Interviewer: The target is a DUF2624 domain-containing protein from Beduini massiliensis: MNLKENYLHIQSLTLSKLKRICQDYQCRINDYDLNIILQIIKNNVYALVTAHYHPVLYNEIEKETNISVCHQFKPIIQDSILLF

The starting nanobody, numbered sequentially along its chain, is: QVQLQESGGGLVQAGGSLRLSCTVSGRTSSNDISGWFRQAAGKGREFVAAMLESSGRTYHTDSVKGRFTISKDSAKNTMYLQMNSLKPEDTAVYYCAHLGPVLEGGNYYLALNWGQGTQVTVSS

Here is the predicted structure of the unmutated complex.
Amino acid sequence: MNLKENYLHIQSLTLSKLKRICQDYQCRINDYDLNIILQIIKNNVYALVTAHYHPVLYNEIEKETNISVCHQFKPIIQDSILLF
Amino acid sequence: QVQLQESGGGLVQAGGSLRLSCTVSGRTSSNDISGWFRQAAGKGREFVAAMLESSGRTYHTDSVKGRFTISKDSAKNTMYLQMNSLKPEDTAVYYCAHLGPVLEGGNYYLALNWGQGTQVTVSS
């Protein structure tokens, strides 16, 4: 997938889609924090599509929310579910 | 094409300091990510630090926070890793890395580029 396709796909993600994915992963993240995660993902497409740089996302999520939220969302990023 | 050249590795006693340098050549852009990784013998390559080119915002893995600092001299197109309070556990080959777009067949793709690596050995 080229960079433009990756960018367009990630920018199309919605809070509703994230909530459905979180249900499948049994995440207990409120809408406020989940929207923060969504913005972090949309602002860091390079890190999202490049596993070596996922720690940039983990650091940003933890900083803008908390360690518990980051821990719960980490498997969703690791499984690359947001790229499909 | 982005080319990376590391320098500054060596042997140092525990508690000492080293500064690694990475000279970046080629076209870069504002959304690029520059970083440092390390690989200890028999282990995978692990994240150490990164800098977002657009904001200058930096990130460090927990085990190096307060001891290592990533920085950049834009005039020299050089990234640094200042390593203080070194521990034997920091012994590894250190790689600089750059993530940015490359044009291939009329489309842009993300390319992760690596330097050749520089050995850092911390003795007790």

Designer: All structures and effects here come from a structure prediction model, so real binding may differ.

Interviewer: What happens with Asp32Glu/Leu99Trp?

Designer: This mutant is strongly disfavored by the calculation, and the starting design remains the reference. Asp32 in CDR1 only grazes the target's Tyr46, while Leu99 in CDR3 packs against its Tyr46, Thr50 and Tyr53. The mutant has no reliable binding position. Tryptophan may crowd that site, but the two mutations cannot be judged separately.

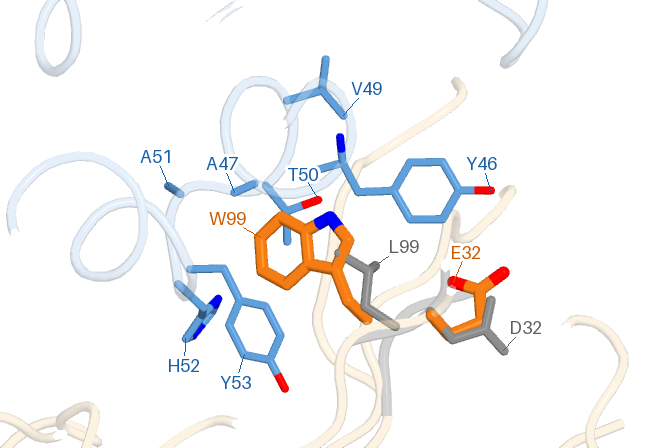
Asp32Glu/Leu99Trp is overlaid on the reference pose near Tyr46, Thr50 and Tyr53, with old side chains gray, new ones orange and target residues blue. In every panel, a dashed line is a polar contact in that particular model; the text goes by what most predictions agree on, which may be fewer bonds.

Interviewer: And Asn31Trp/Leu112Ser?

Designer: The pair is predicted to destabilize the complex greatly. Asn31 in CDR1 rests on the target's Tyr46, and Leu112 in CDR3 on its His52 and Tyr53. Added bulk at one site or lost hydrophobic surface at the other could explain why the model no longer finds a convincing pose.

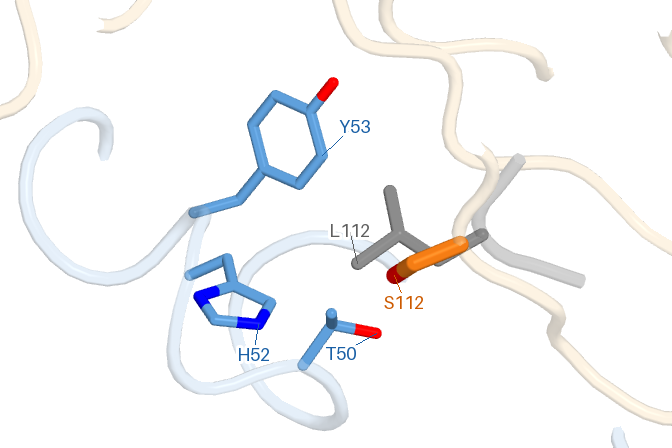
Leu112Ser is shown beside the target's Thr50, His52 and Tyr53.

Interviewer: What about Ser29Phe?

Designer: The calculation strongly disfavors it. Ser29 in CDR1 has no consistent contact with the target, yet phenylalanine leaves the binder's placement uncertain. The contacts don't explain this.

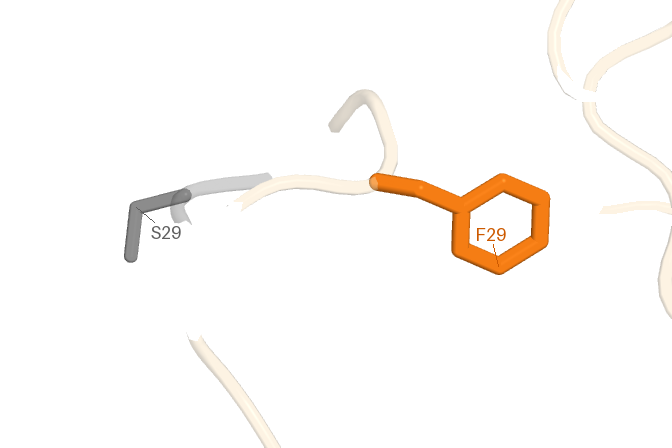
Ser29Phe is overlaid on the reference pose, with no target residue near enough to draw.

Interviewer: How does Pro101Asp fare?

Designer: A large destabilization is predicted. Pro101 in CDR3 lies against the target's Tyr46, and with aspartate no dependable pose emerges. A short, negatively charged side chain may be a poor neighbor for that aromatic ring.

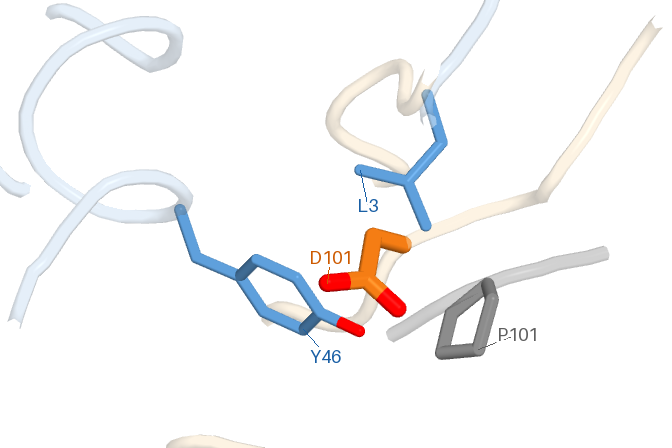
Pro101Asp is overlaid on the reference pose by the target's Leu3 and Tyr46.

Interviewer: And Ile33Val?

Designer: It is heavily disfavored by the calculation. Ile33 in CDR1 packs against the target's Ala47 and Tyr53, whereas the valine mutant cannot be placed with confidence. Valine is just one carbon smaller, which suggests this spot needs a side chain long enough to fill it.

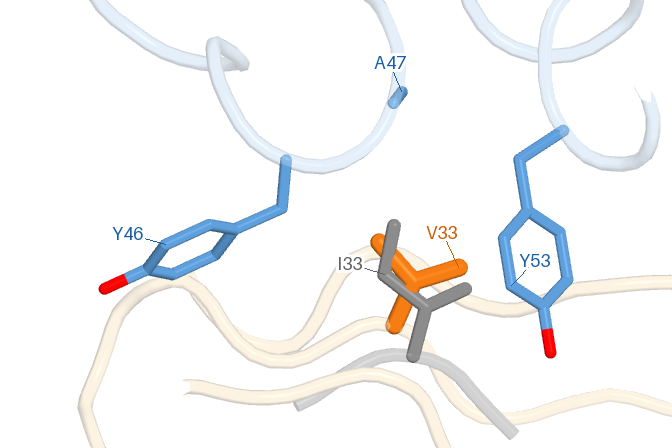
Ile33Val is shown with the target's Tyr46, Ala47 and Tyr53.

Interviewer: What does Tyr59Leu do?

Designer: It is predicted to destabilize the complex severely. Tyr59 in CDR2 lies along the target's Val56, Asn59 and Glu60, and hydrogen-bonds to Glu60. Leucine has neither the ring nor the hydroxyl. The binder adopts a different pose, with Leu59 against the target's Asp24 and Ile81, so tyrosine probably helps hold the original arrangement.

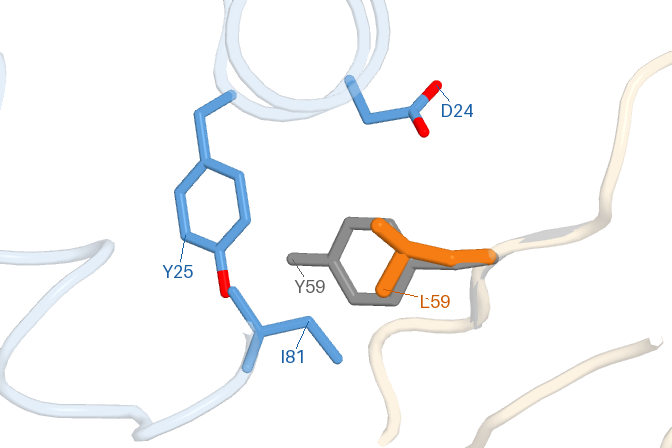
Tyr59Leu is shown near the target's Asp24, Tyr25 and Ile81, with the old binder overlaid on the new pose.

Interviewer: What about Ser54Gly?

Designer: The calculation favors it, and this mutant becomes the reference. Neither serine nor glycine at this CDR2 position keeps a contact with the target, so the contacts offer no explanation. Glycine allows more backbone angles and might let the loop settle more comfortably.

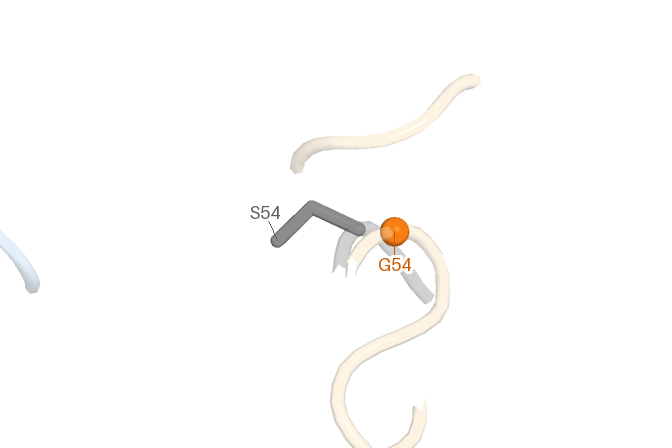
Ser54Gly is shown with no target residue close enough to draw.

Interviewer: And Leu99Tyr?

Designer: Against the new reference, it is strongly disfavored by the calculation. Leucine's packing on the target's Tyr46, Thr50 and Tyr53 gives way to an uncertain pose. This mutation stands alone and agrees with the earlier mutant containing Trp99, suggesting too little room for a large aromatic ring.

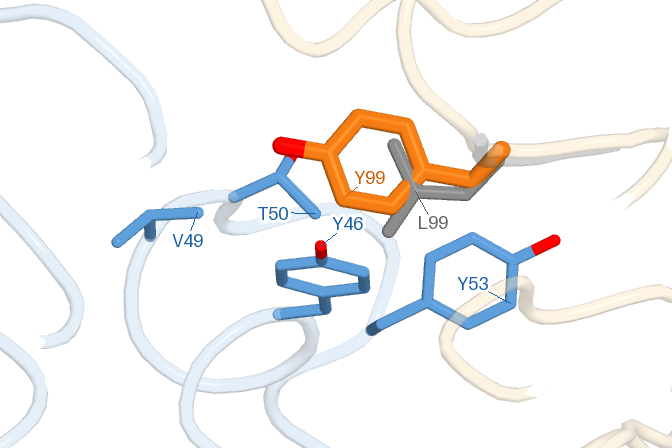
Leu99Tyr is shown among the target's Tyr46, Val49, Thr50 and Tyr53.

Interviewer: How does Asn107Leu compare?

Designer: The predicted stability is essentially unchanged, so the reference keeps Asn107. Both side chains at this CDR3 position touch the target's Asn2. They are similar in size, and the contact apparently doesn't depend on polarity.

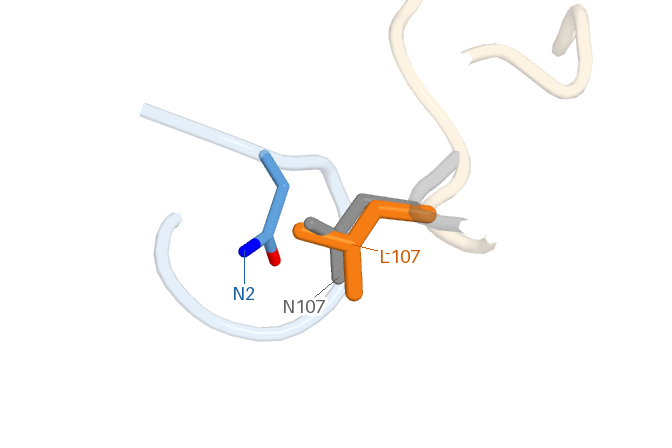
Asn107Leu is shown next to the target's Asn2.

Interviewer: What happens with Asn31Asp/Leu112Arg?

Designer: The calculation disfavors this pair by a wide margin and finds no reliable pose. A negative charge replaces the neutral amide beside the target's Tyr46, and a long, positively charged side chain replaces the leucine on its His52 and Tyr53. Either charge could be costly to bury.

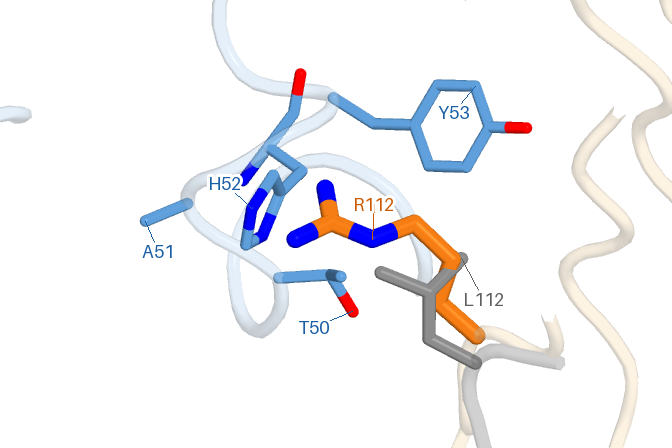
Leu112Arg is overlaid on the reference pose near the target's Thr50, His52 and Tyr53.

Interviewer: And Asn31Asp/Leu112Pro?

Designer: Again, a large destabilization is predicted, with the binder's position unresolved. Proline restricts the backbone and may not reach the target's His52 and Tyr53 as leucine does. But both this mutant and the previous one carry Asp31, which could be responsible for either result.

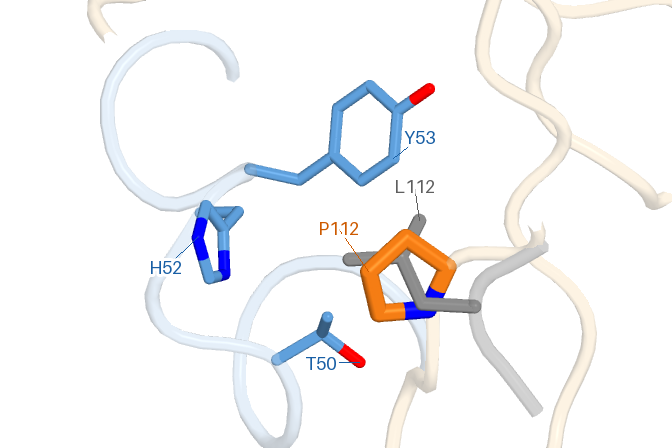
Leu112Pro is overlaid on the reference pose beside the target's Thr50, His52 and Tyr53.

Interviewer: What about Tyr59Asn?

Designer: It is sharply disfavored by the calculation, and no clear pose remains. Asparagine can form hydrogen bonds, but is probably too short to cover the target's Val56 and reach its Glu60. Together with the leucine mutant, this suggests that neither hydrophobicity nor polarity alone replaces tyrosine.

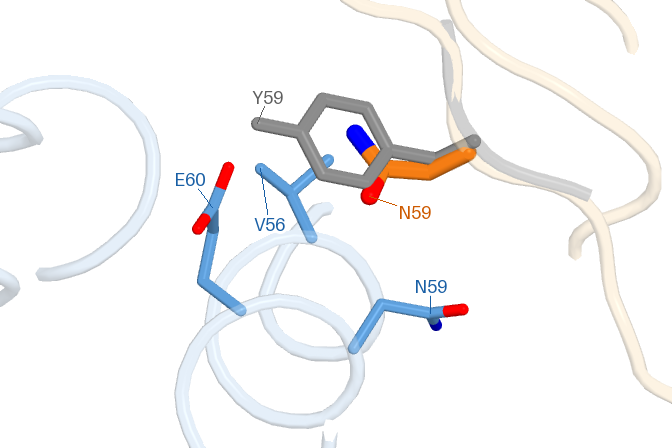
Tyr59Asn is overlaid on the reference pose by the target's Val56, Asn59 and Glu60.

Interviewer: How does Leu52Gln fare?

Designer: It is predicted to stabilize the complex and joins Gly54 in the reference. Before and after, this CDR2 residue only brushes the target's Asn44. Elsewhere, the binder's Arg57 loses its salt bridge to the target's Glu64, so the contacts don't account for the gain. A polar amide may simply suit the interface's edge better than leucine.

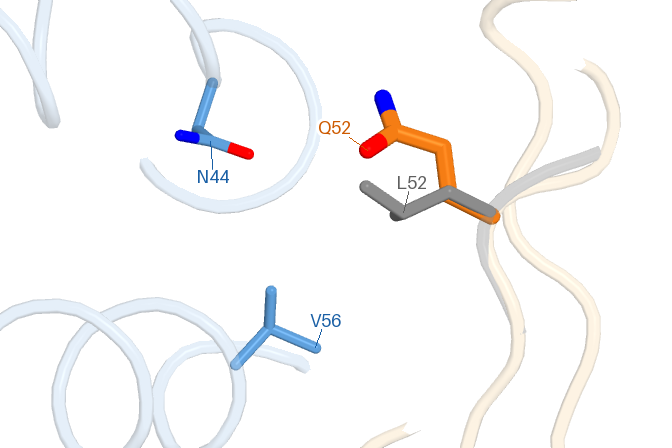
Leu52Gln is shown with the target's Asn44 and Val56.

Interviewer: And Leu110Ser?

Designer: The calculation strongly disfavors it. Leu110 in CDR3 sits against a hydrophobic patch formed by the target's Leu3, Tyr46 and Val49. Small, polar serine would leave much of that uncovered, a likely reason the model cannot settle on a pose.

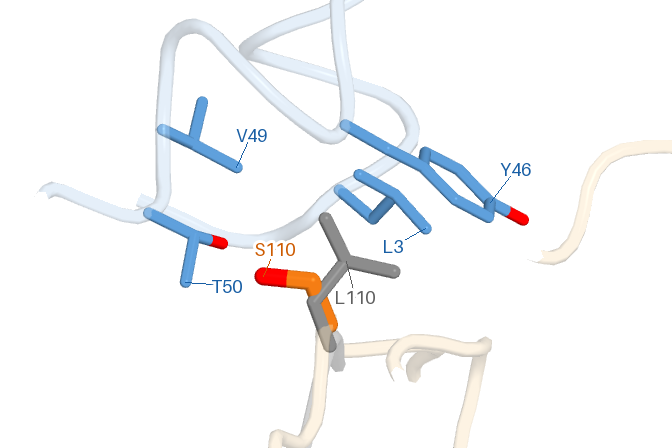
Leu110Ser is shown with the target's Leu3, Tyr46, Val49 and Thr50.

Interviewer: What does Ile33Leu/Ala111Ser do?

Designer: This pair is favored by the calculation, and both mutations enter the reference. Leu33 keeps the packing on the target's Ala47 and Tyr53 and adds a backbone hydrogen bond to Tyr53. Position 111 in CDR3 has no lasting target contact either way. Meanwhile, the binder's Phe47 trades its contact with Tyr53 for one with Val56, and its Ala97 loses a backbone hydrogen bond to Tyr53. Unlike valine, leucine preserves isoleucine's size, and its different branching may fit better, though Ser111 could also contribute.

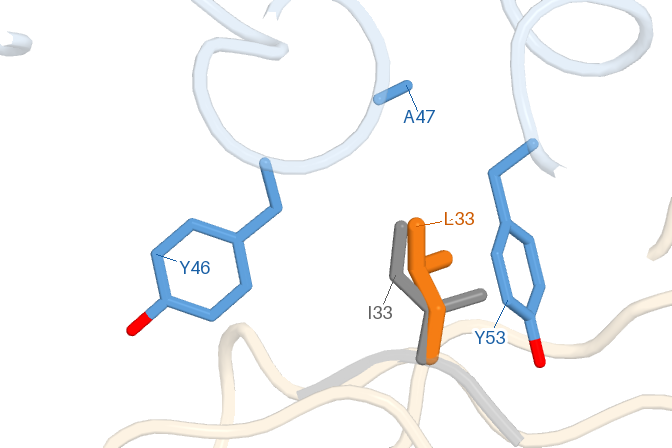
Ile33Leu is shown beside the target's Tyr46, Ala47 and Tyr53.

Interviewer: What about Ala50Lys?

Designer: The complex is predicted to be greatly destabilized. Ala50 in CDR2 touches the target's Tyr53 with just a methyl group. Lysine probably brings too much length and charge into that space, and the binder's placement becomes unreliable.

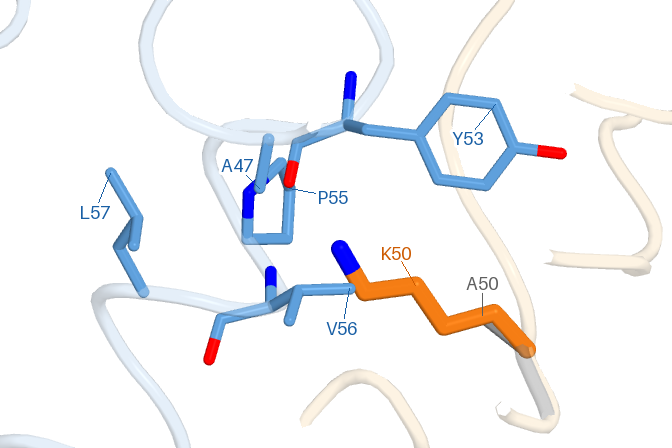
Ala50Lys is overlaid on the reference pose near the target's Tyr53, Pro55 and Val56.

Interviewer: And Pro101Lys/Leu112Val?

Designer: The calculation finds little difference, so the reference stands. Lys101 packs on the target's Leu3, where proline touches Tyr46. Val112 keeps the contact with the target's Tyr53 but loses His52, and the binder's Gly35 loses its backbone hydrogen bond to Tyr53. Lysine's long hydrocarbon stem may offer packing that aspartate cannot, while valine keeps position 112 hydrophobic. The two effects might also offset each other.

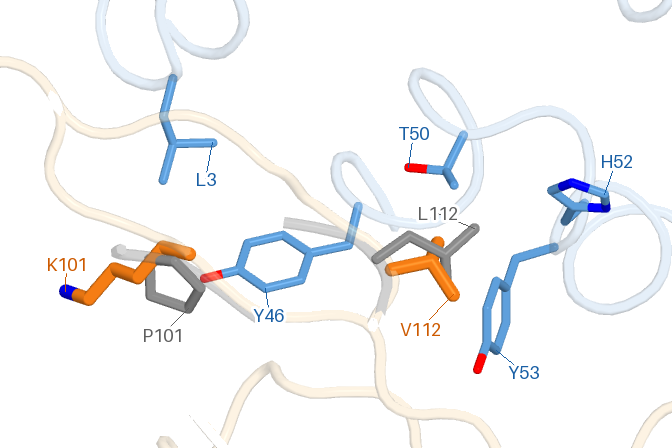
Pro101Lys/Leu112Val is shown with the target's Leu3, Tyr46, His52 and Tyr53.

Interviewer: How does Gly35Phe compare?

Designer: It is strongly disfavored by the calculation. Gly35 in CDR1 hydrogen-bonds through its backbone to the target's Tyr53, and the mutant has no dependable pose. A phenyl ring would likely occupy the space that lets Tyr53 come so close.

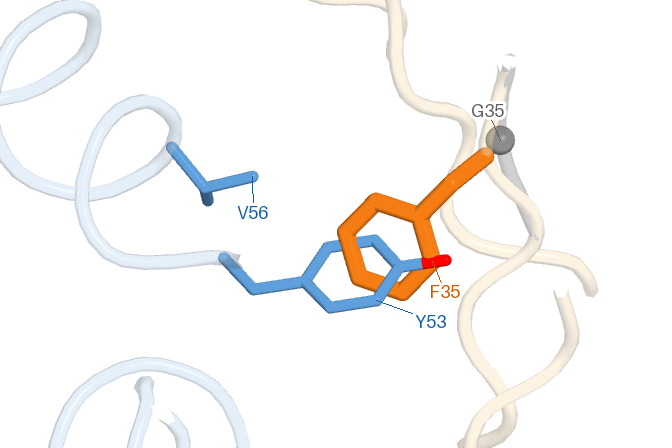
Gly35Phe is overlaid on the reference pose by the target's Tyr53 and Val56.

Interviewer: Which design comes out best overall?

Designer: The one carrying Ile33Leu/Leu52Gln/Ser54Gly/Ala111Ser. The calculation strongly favors it over the start and models its interface confidently. Its sequence is: QVQLQESGGGLVQAGGSLRLSCTVSGRTSSNDLSGWFRQAAGKGREFVAAMQEGSGRTYHTDSVKGRFTISKDSAKNTMYLQMNSLKPEDTAVYYCAHLGPVLEGGNYYLSLNWGQGTQVTVSS

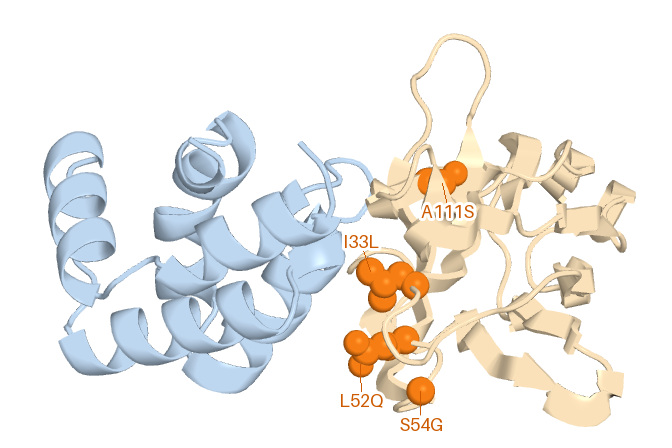
The whole final complex is shown with the target pale blue, the binder pale orange and the mutated side chains as orange spheres.

Interviewer: So what does this target want from a binder?

Designer: The predictions favor a close fit around the target's Tyr53 and Tyr46. Tyr53 is surrounded by the binder's Leu33, Phe37, Ala50, Leu99 and Leu112, with backbone hydrogen bonds from positions 33 and 35. Tyr46 meets the binder's Asn31, Leu99, Pro101 and Leu110. On one flank, the binder's Tyr108 pairs backbone to backbone with the target's Leu3. On the other, its Tyr59 and Arg57 engage the target's Glu60 through a hydrogen bond and a salt bridge.

The favored binder side chains are leucine-sized hydrophobic ones at 33, 99 and 110, glycine at 35, alanine at 50 and tyrosine at 59. A hydrophobic residue also seems suitable at 112, though that evidence comes only from paired mutations. Position 107 is more tolerant, and Gln52 and Gly54 are favored despite little or no target contact.

The predictions argue against large side chains at 35, 50 and 99, smaller ones at 33, 59 and 110, aspartate at 101 and phenylalanine at 29.